# Side-chain swaps in a minibinder against a DUF6497 family protein

The starting design is a 65-residue minibinder that meets its target mainly through its third strand. The target is a DUF6497 family protein from Roseivivax marinus, and the sequence used may be one domain of it.

Target: MAHADTHGPTIVKLADPGAIDVPSGQNVTLHEVLSEPDGLYRARFVAPDLDVGAGDLDVLTDDAEALCVEVVLPLLDAAALDAARVVVSLSAEPVPFGVAAPEVAQTFESFRIGDEACIWEAF

Starting binder: STRVLKAVLELEPGKPPLVTVDVEIGGVRLRLLIEESSEEGARRAIENLRKKYPESPFEVEVVER

Predicted complex (target, then binder):
């Protein structure tokens, strides 16, 4: 019998990318959720009006936390996946994972997951 | 809250079974794509969804290609 590290099922794609309510009020849709080793999930969102240069960065962190708690955790639970950490990204355009897109506005926030909560990691 | 809306089990010879599950989370509709290693595993995954969300009965469509 072979022992293998089994990656869970891929969470891929909205059937209907309707608007998601976030504290800033900007439009956000889910692009994809990627599974990585050690219970890490990357939840990648598109926010066409994202402004990282002129805005209040605390508001963007609040948006990411809301997405983590209200969208990502329930989605992972419905897929029967346990998470230790979630990285939420917002980008102005859908960028393929692993592709450099220096002209696209993007922000990333990391959360440690506890009892239905996303705990922001300062570093 | 989470509601399961629909599941589709897609079977194609030579490919892993694919389960798609439409859910509604906080009023937003999302689609989960779940690859399973066997048809038995895929059907078990669907049964587990029924057990987890008993208040949300849903139809299962089986597609053979």
């Amino acid at each position: 019998m072979a022992h293998a590290d089994t990656h869970g099922p891929t969470i891929v794609k909205l059937a209907d990318p309707g608007a998601i309510d976030v504290p800033s009020g900007q439009n956000v849709t889910l692009h994809e959720v990627l599974s990585e080793p050690d219970g890490l999930y990357r939840a990648r969102f598109v926010a066409p009006d994202l402004d990282v240069g002129a805005g209040d960065l605390d508001v963007l962190t609040d948006d990411a936390e809301a997405l983590c708690v209200e969208v990502v955790l329930p989605l992972l639970d419905a897929a029967a996946l346990d998470a230790a950490r979630v990285v939420v990204s917002l980008s102005a355009e859908p960028v393929p994972f692993g592709v450099a897109a220096p002209e696209v506005a993007q922000t990333f926030e990391s959360f440690r997951i506890g009892d239905e909560a996303c705990i922001w990691e300062a570093f | 809250s989470t509601r399961v809306l629909k599941a589709v089990l897609e079977l194609e010879p030579g490919k892993p079974p694919l389960v798609t599950v439409d859910v509604e989370i906080g009023g937003v509709r999302l689609r989960l794509l779940i690859e399973e290693s066997s048809e038995e595993g895929a059907r078990r995954a669907i049964e587990n969804l029924r057990k987890k969300y008993p208040e949300s009965p849903f139809e299962v469509e089986v597609v053979e290609r």

Binder I25, L30 and L32 gather around target L75, in a helix, while binder V28, L30 and R31 reach target I20, L14 and A15, respectively. Binder K52 forms a salt bridge with target D77, and binder Y53 rests against target A78.

The structures and binding outcomes here all come from computation, not measurement. Each variant is built on the best design so far, called the reference, and compared with it. Swaps always refer to the binder.

## 1. I25D+L32M

Binder I25 contacts target P74 and L75, and binder L32 contacts target L75, A78 and A79. Carrying I25D+L32M, the binder is predicted to attach less firmly. No reliable pose emerges. A charge beside this nonpolar patch may be costly, but methionine could also contribute.

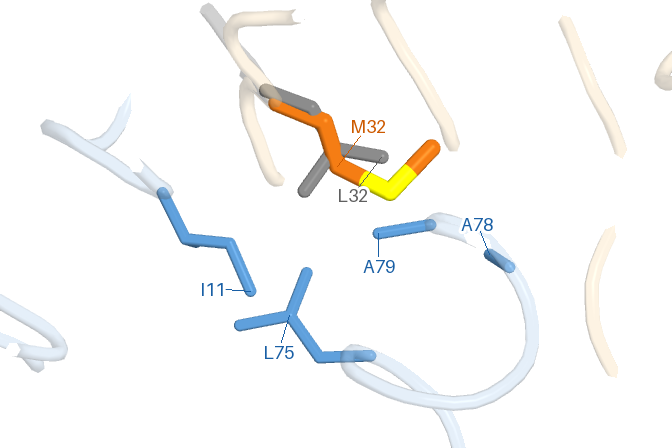
L32M overlaid on the earlier pose near target I11, L75, A78 and A79, with the old side chain gray, the new one orange and target residues blue. These views use one predicted model apiece and draw its polar contacts as dashes; the text follows the consensus of the predictions, so the two can differ.

## 2. L32Y

This swap replaces only the leucine facing target L75, A78 and A79. Compared with the reference, the variant shows a predicted loss of affinity. Its placement is uncertain, and the tyrosine ring may be too bulky to fit against the helix.

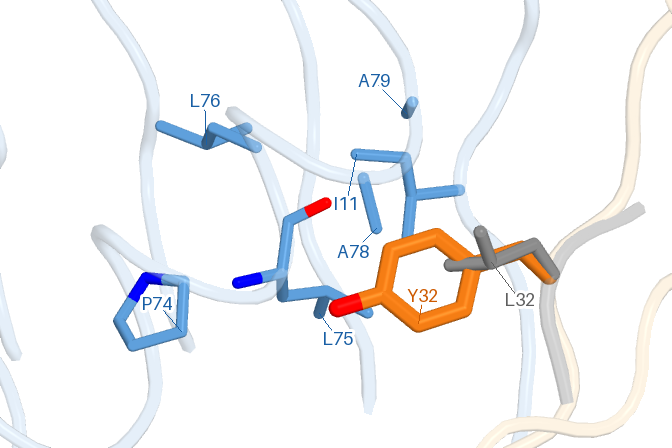
L32Y overlaid on the earlier pose near target L75, A78 and A79.

## 3. R29K+L33E

Binder R29 grazes target L14 and D16, and binder L33 grazes target T10, I11 and V12. Once R29K+L33E is in the sequence, predicted affinity is higher, and the variant becomes the reference. K29 stays peripheral, near target D16 and G18, while E33 lies against target K13. Opposite charges may help there, although no salt bridge appears and neither swap is isolated.

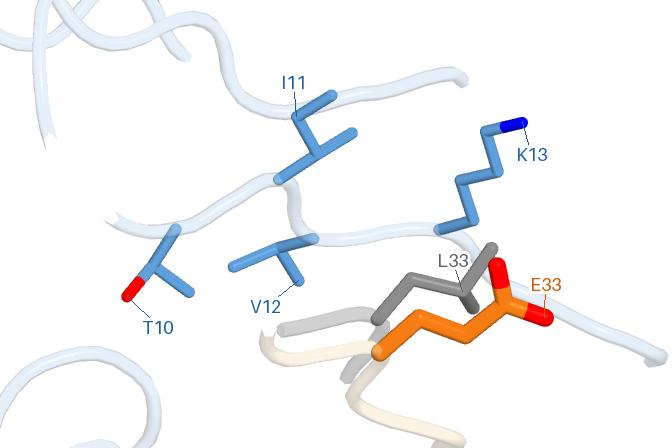
L33E with target T10, I11, V12 and K13.

## 4. Y53H

Binder Y53, in a loop, rests against target A78. The predicted binding comparison between Y53H and the reference favors the reference. The variant has no dependable pose. In this setting, the smaller, more polar ring may cover the alanine less well.

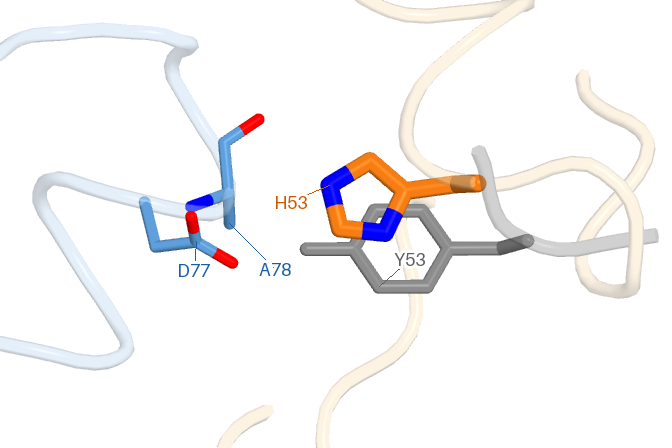
Y53H beside target D77 and A78.

## 5. I25P+E33M

Binder I25 touches target P74 and L75, and binder E33 touches target K13. In this model, I25P+E33M appears to leave the binder far worse at binding. No convincing complex forms. Proline could disrupt the binder's second strand, and methionine removes a charge complementary to the target lysine, so either may be responsible.

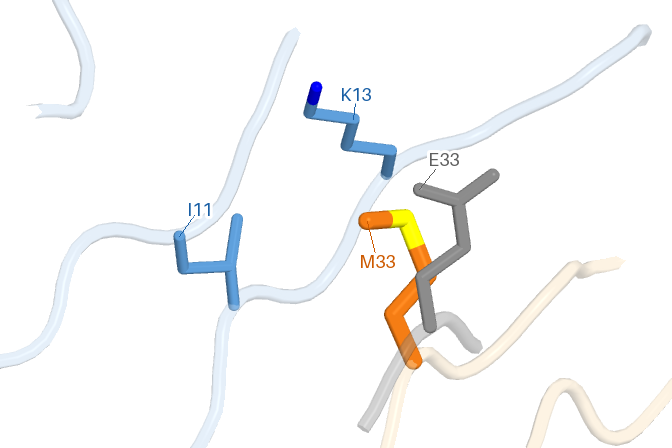
E33M overlaid on the earlier pose near target I11 and K13.

## 6. L30Q

Binder L30 spans target L14 and L75. L30Q is predicted to be strongly affinity-enhancing and is carried forward. The pose shifts, and Q30 keeps only the contact with target L14. Binder I25 leaves target P74 and L75 for A78, which binder T2 now also reaches, and binder R31 gains a backbone hydrogen bond with target A15. The benefit probably comes from this new seating, which the leucine may have disfavored.

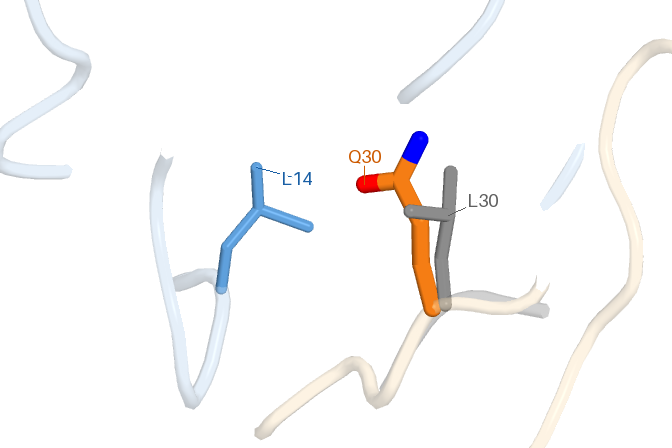
L30Q beside target L14, with the old binder overlaid on the new pose.

## 7. E35Y

Binder E35 lies against target I11, and their backbones share a hydrogen bond. Carrying E35Y, the binder is expected to attach about as firmly, so the reference stays. Y35 keeps both interactions and reaches target K13. Binder Y53 gains a hydrogen bond to target D77, but binder I34 loses contact with target V12. These changes may offset one another.

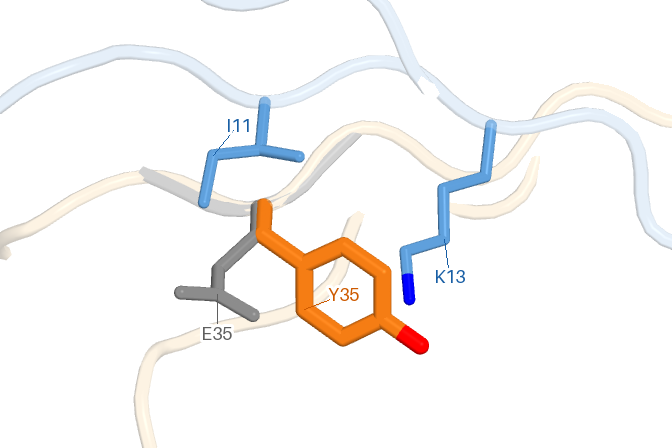
E35Y with target I11 and K13.

## 8. N48V

Binder N48, in the helix, makes only glancing contact with target A80. Relative to the reference, N48V shows a large predicted loss of affinity. V48 is just as marginal to the interface, so the contacts do not explain the result. Valine's poor fit to helices is one possible cause.

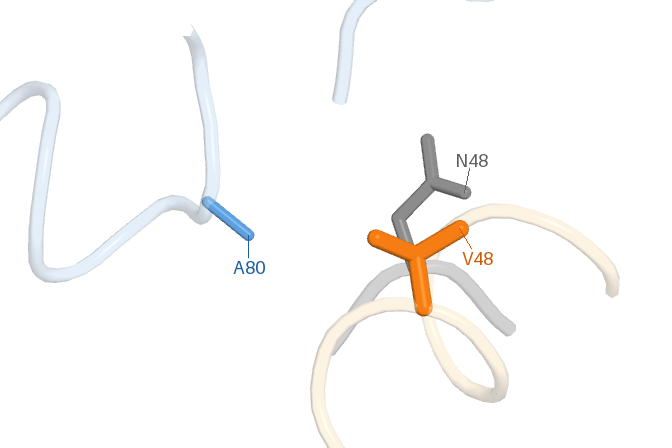
N48V near target A80.

## 9. R31F+K52E

Binder R31 contacts target A15 and bonds to its backbone. Binder K52 touches target A80 and forms a salt bridge with target D77. With R31F+K52E in place, predicted affinity is much lower, and the pose is unresolved. Glutamate would face a like charge on the target, a plausible penalty that cannot be separated from the effect of phenylalanine.

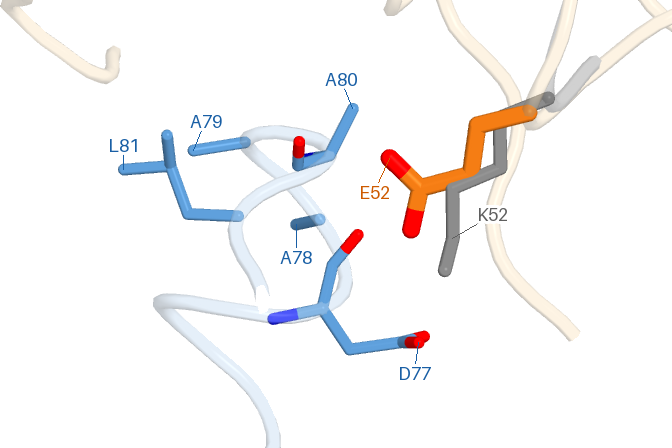
K52E overlaid on the earlier pose near target D77, A78, A79, A80 and L81.

## 10. R31Y+S37T

Binder R31 lies against target A15, while binder S37, in a loop, touches target G8 and hydrogen-bonds to its backbone. Between R31Y+S37T and the reference, predicted binding heavily favors the reference. Y31 retains only its backbone bond to target A15. T37 touches target H7 and G8 but lacks serine's hydrogen bond, and binder I34 loses target V12. Any of these losses could matter.

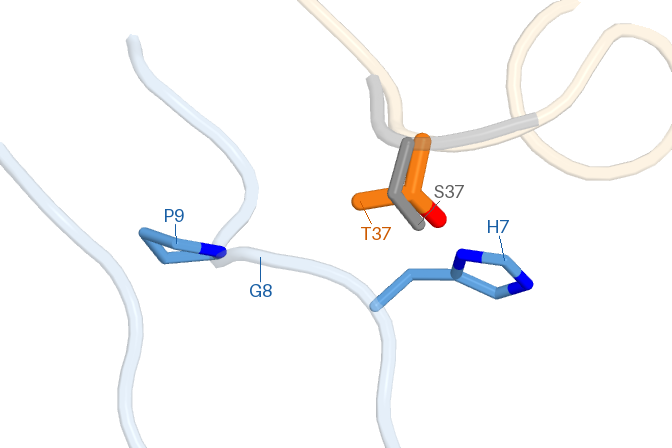
S37T with target H7, G8 and P9.

## 11. T2I+Y53H

Binder T2 touches target A78, and binder Y53 now hydrogen-bonds to the backbone of target D77. In the model, T2I+Y53H appears to make the binder better at binding, and the variant becomes the reference. I2 covers target D77 and A78, H53 bonds to the backbone of both, and binder K52 gains a salt bridge with target D82.

Y53H alone was unfavorable in variant 4, before the pose shifted. The new seating or the added nonpolar surface of isoleucine may let histidine work here, but neither swap can take sole credit.

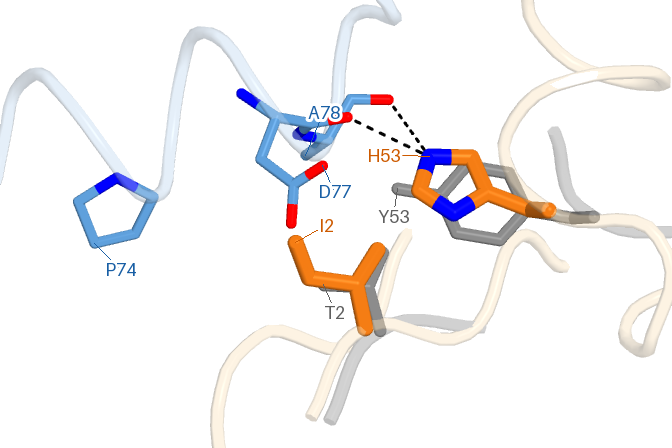
T2I+Y53H with target P74, D77 and A78.

## 12. L49V

Binder L49, in the helix, contacts target A79 and A80. L49V is predicted to be roughly affinity-neutral and is not kept. The shorter valine reaches only target A79, and binder K52 sits less closely against target D77. Binder L32, E33 and H53 gain contacts with target L14, K13 and D77, respectively, which may compensate.

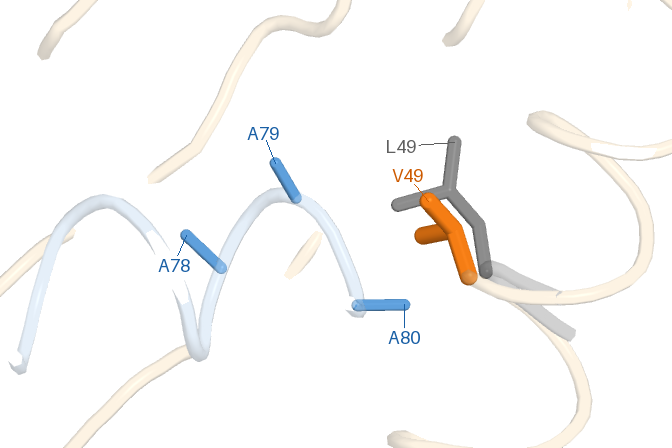
L49V with target A78, A79 and A80.

## 13. L49A+K52Y

Binder L49 covers target A79 and A80, and binder K52 forms salt bridges with target D77 and D82. Carrying L49A+K52Y, the binder is predicted to hold less firmly. A49 only brushes target A80. Y52 touches target A80 and hydrogen-bonds to D82, but cannot form salt bridges. Binder S37 and H53 also lose their bonds to the backbone of target G8 and A78. Reduced packing and lost charge are both plausible causes.

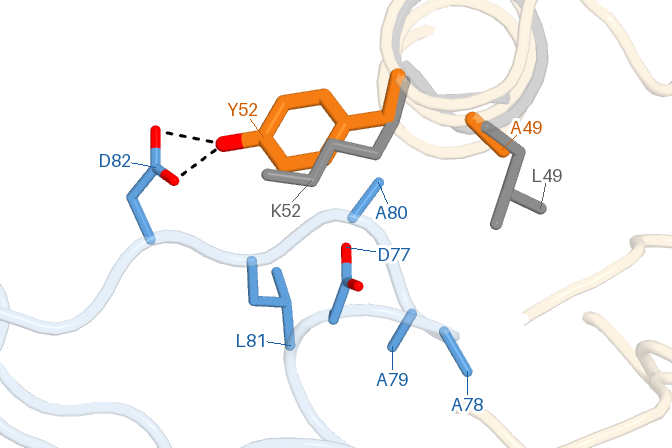
L49A+K52Y with target D77, A79, A80 and D82.

## 14. E33F+E35R

Binder E33 and E35 pair through their backbones with target K13 and I11, and touch target A15 and I11, respectively. Against the reference, E33F+E35R shows a steep predicted drop in affinity. The binder cannot be placed reliably. Removing two negative charges and adding a positive one near target K13 may be unfavorable, as may the added bulk.

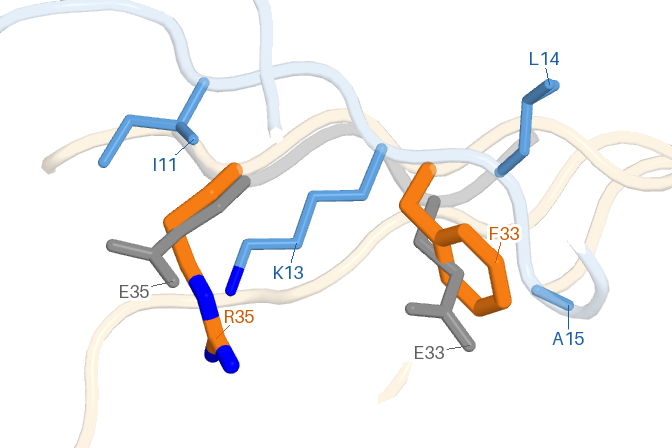
E33F+E35R overlaid on the earlier pose near target I11, K13, L14 and A15.

## 15. I34V

Binder I34 bridges target V12, in the strand, and A79, in the helix. Once I34V is introduced, expected affinity is far lower, with no trustworthy pose. Valine suits strands and is only one carbon smaller, which suggests that isoleucine's full reach is needed to fill this space.

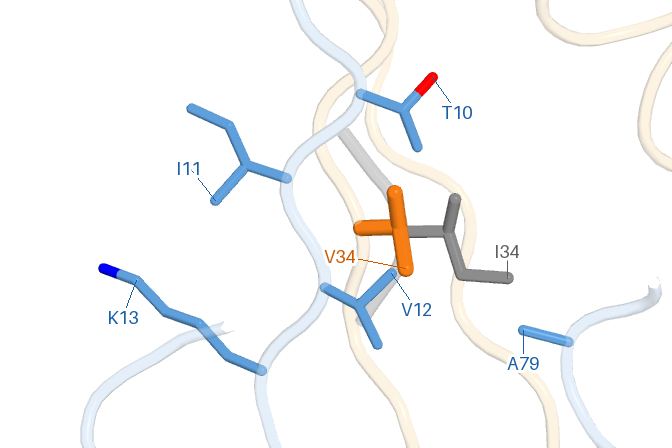
I34V overlaid on the earlier pose near target V12 and A79.

## 16. L32I+E36Y

Binder L32 contacts target L75, A78 and A79, and binder E36 touches and hydrogen-bonds to target T10. In predicted binding, L32I+E36Y and the reference roughly tie, so the reference stays. I32 retains only target L75, and Y36 moves against target G8 and P9. Binder E35 gains hydrogen bonds with target T10 but loses packing against I11, and binder K52 loses its salt bridge with target D82. Gains along the target loop may balance the losses.

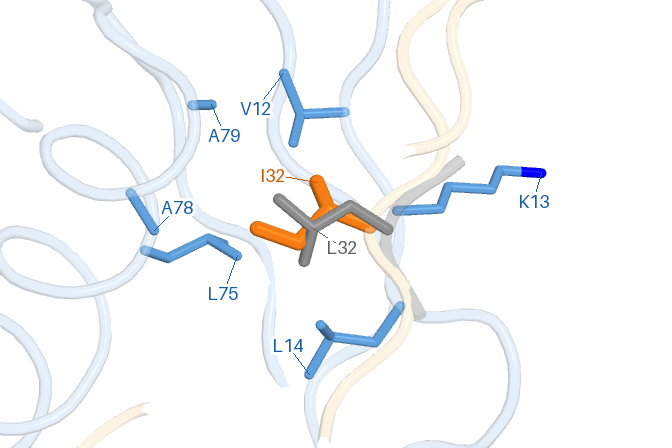
L32I with target L14, L75, A78 and A79.

## 17. L32S

This swap puts a small polar residue where leucine meets target L75, A78 and A79. In this model, L32S appears to leave a much weaker binder, with no settled pose. Serine probably leaves the nonpolar patch unfilled. Together with the tyrosine and isoleucine variants, this suggests a preference for a medium-sized aliphatic side chain.

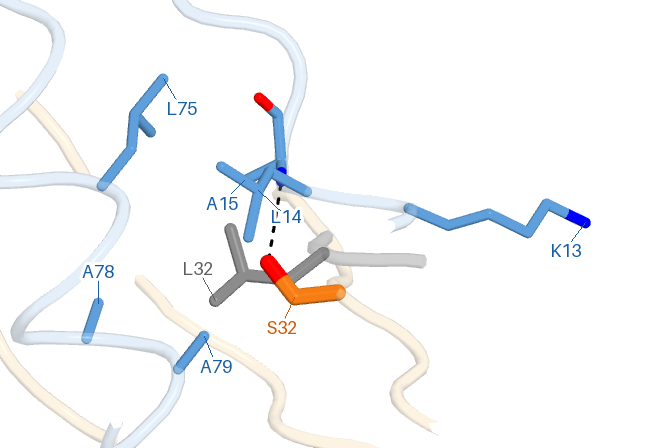
L32S overlaid on the earlier pose near target L14, L75, A78 and A79.

## 18. R31P+E36D

Binder R31 and E36 each touch and hydrogen-bond to a target residue, A15 and T10 respectively. R31P+E36D is predicted to be strongly affinity-reducing. Both hydrogen bonds persist, but both positions lose their packing, and binder K52 sits less closely against target D77. Shorter side chains may cover too little surface, and proline may also strain the strand.

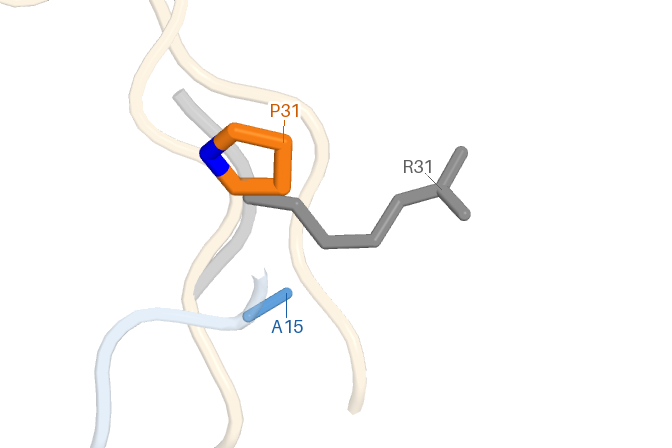
R31P beside target A15.

## 19. E33L+E35Y

Binder E33 and E35 lie along the target strand, bonded to the backbone of K13 and I11. Carrying E33L+E35Y, the binder is predicted to attach far less firmly, and its pose is uncertain. E35Y alone was neutral on an earlier reference, so suspicion falls on E33L or on losing both negative charges near target K13.

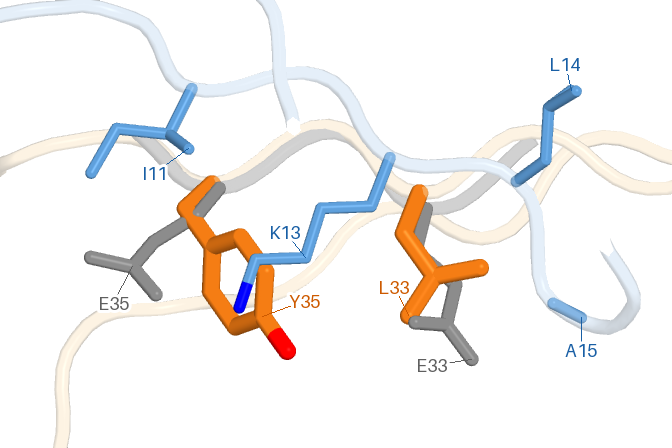
E33L+E35Y overlaid on the earlier pose near target I11, K13, L14 and A15.

## The final design and what the target favors

The best design is variant 11, which carries T2I+R29K+L30Q+L33E+Y53H. It is predicted to bind far better than the start, and its interface is modelled with confidence.

Final binder: SIRVLKAVLELEPGKPPLVTVDVEIGGVKQRLEIEESSEEGARRAIENLRKKHPESPFEVEVVER

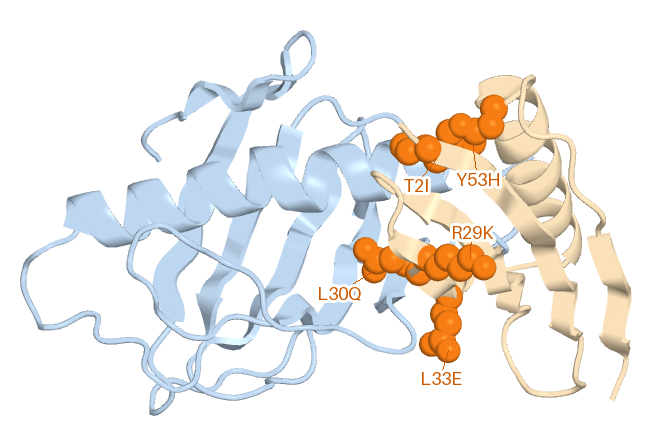
The final complex, with the target pale blue, the binder pale orange and side chains that differ from the start as orange spheres.

The predictions favor a binder strand whose positions 31, 33 and 35 pair through the backbone with target A15, K13 and I11. Arginine at 31 and glutamate at 33 are preferred, although the evidence comes from paired swaps. Position 35 tolerates tyrosine when E33 is present. Binder E36 and S37 extend the hydrogen bonding to target T10 and G8. At position 30, glutamine is strongly favored over leucine, apparently through a change of pose.

Against the target helix, the predictions favor closely fitted aliphatic side chains: leucine or possibly isoleucine at binder position 32, isoleucine at 34, and leucine or valine at 49. Binder I2 and I25 cover target A78. Lysine at 52 complements target D77 and D82, and histidine at 53, introduced together with I2, bonds to the target backbone.

The predictions argue against tyrosine or serine at 32 and valine at 34 or 48. With less certainty, since these swaps came in pairs, they also disfavor proline in the binder strands, aromatic residues at 31, nonpolar residues at 33 and loss of the positive charge at 52.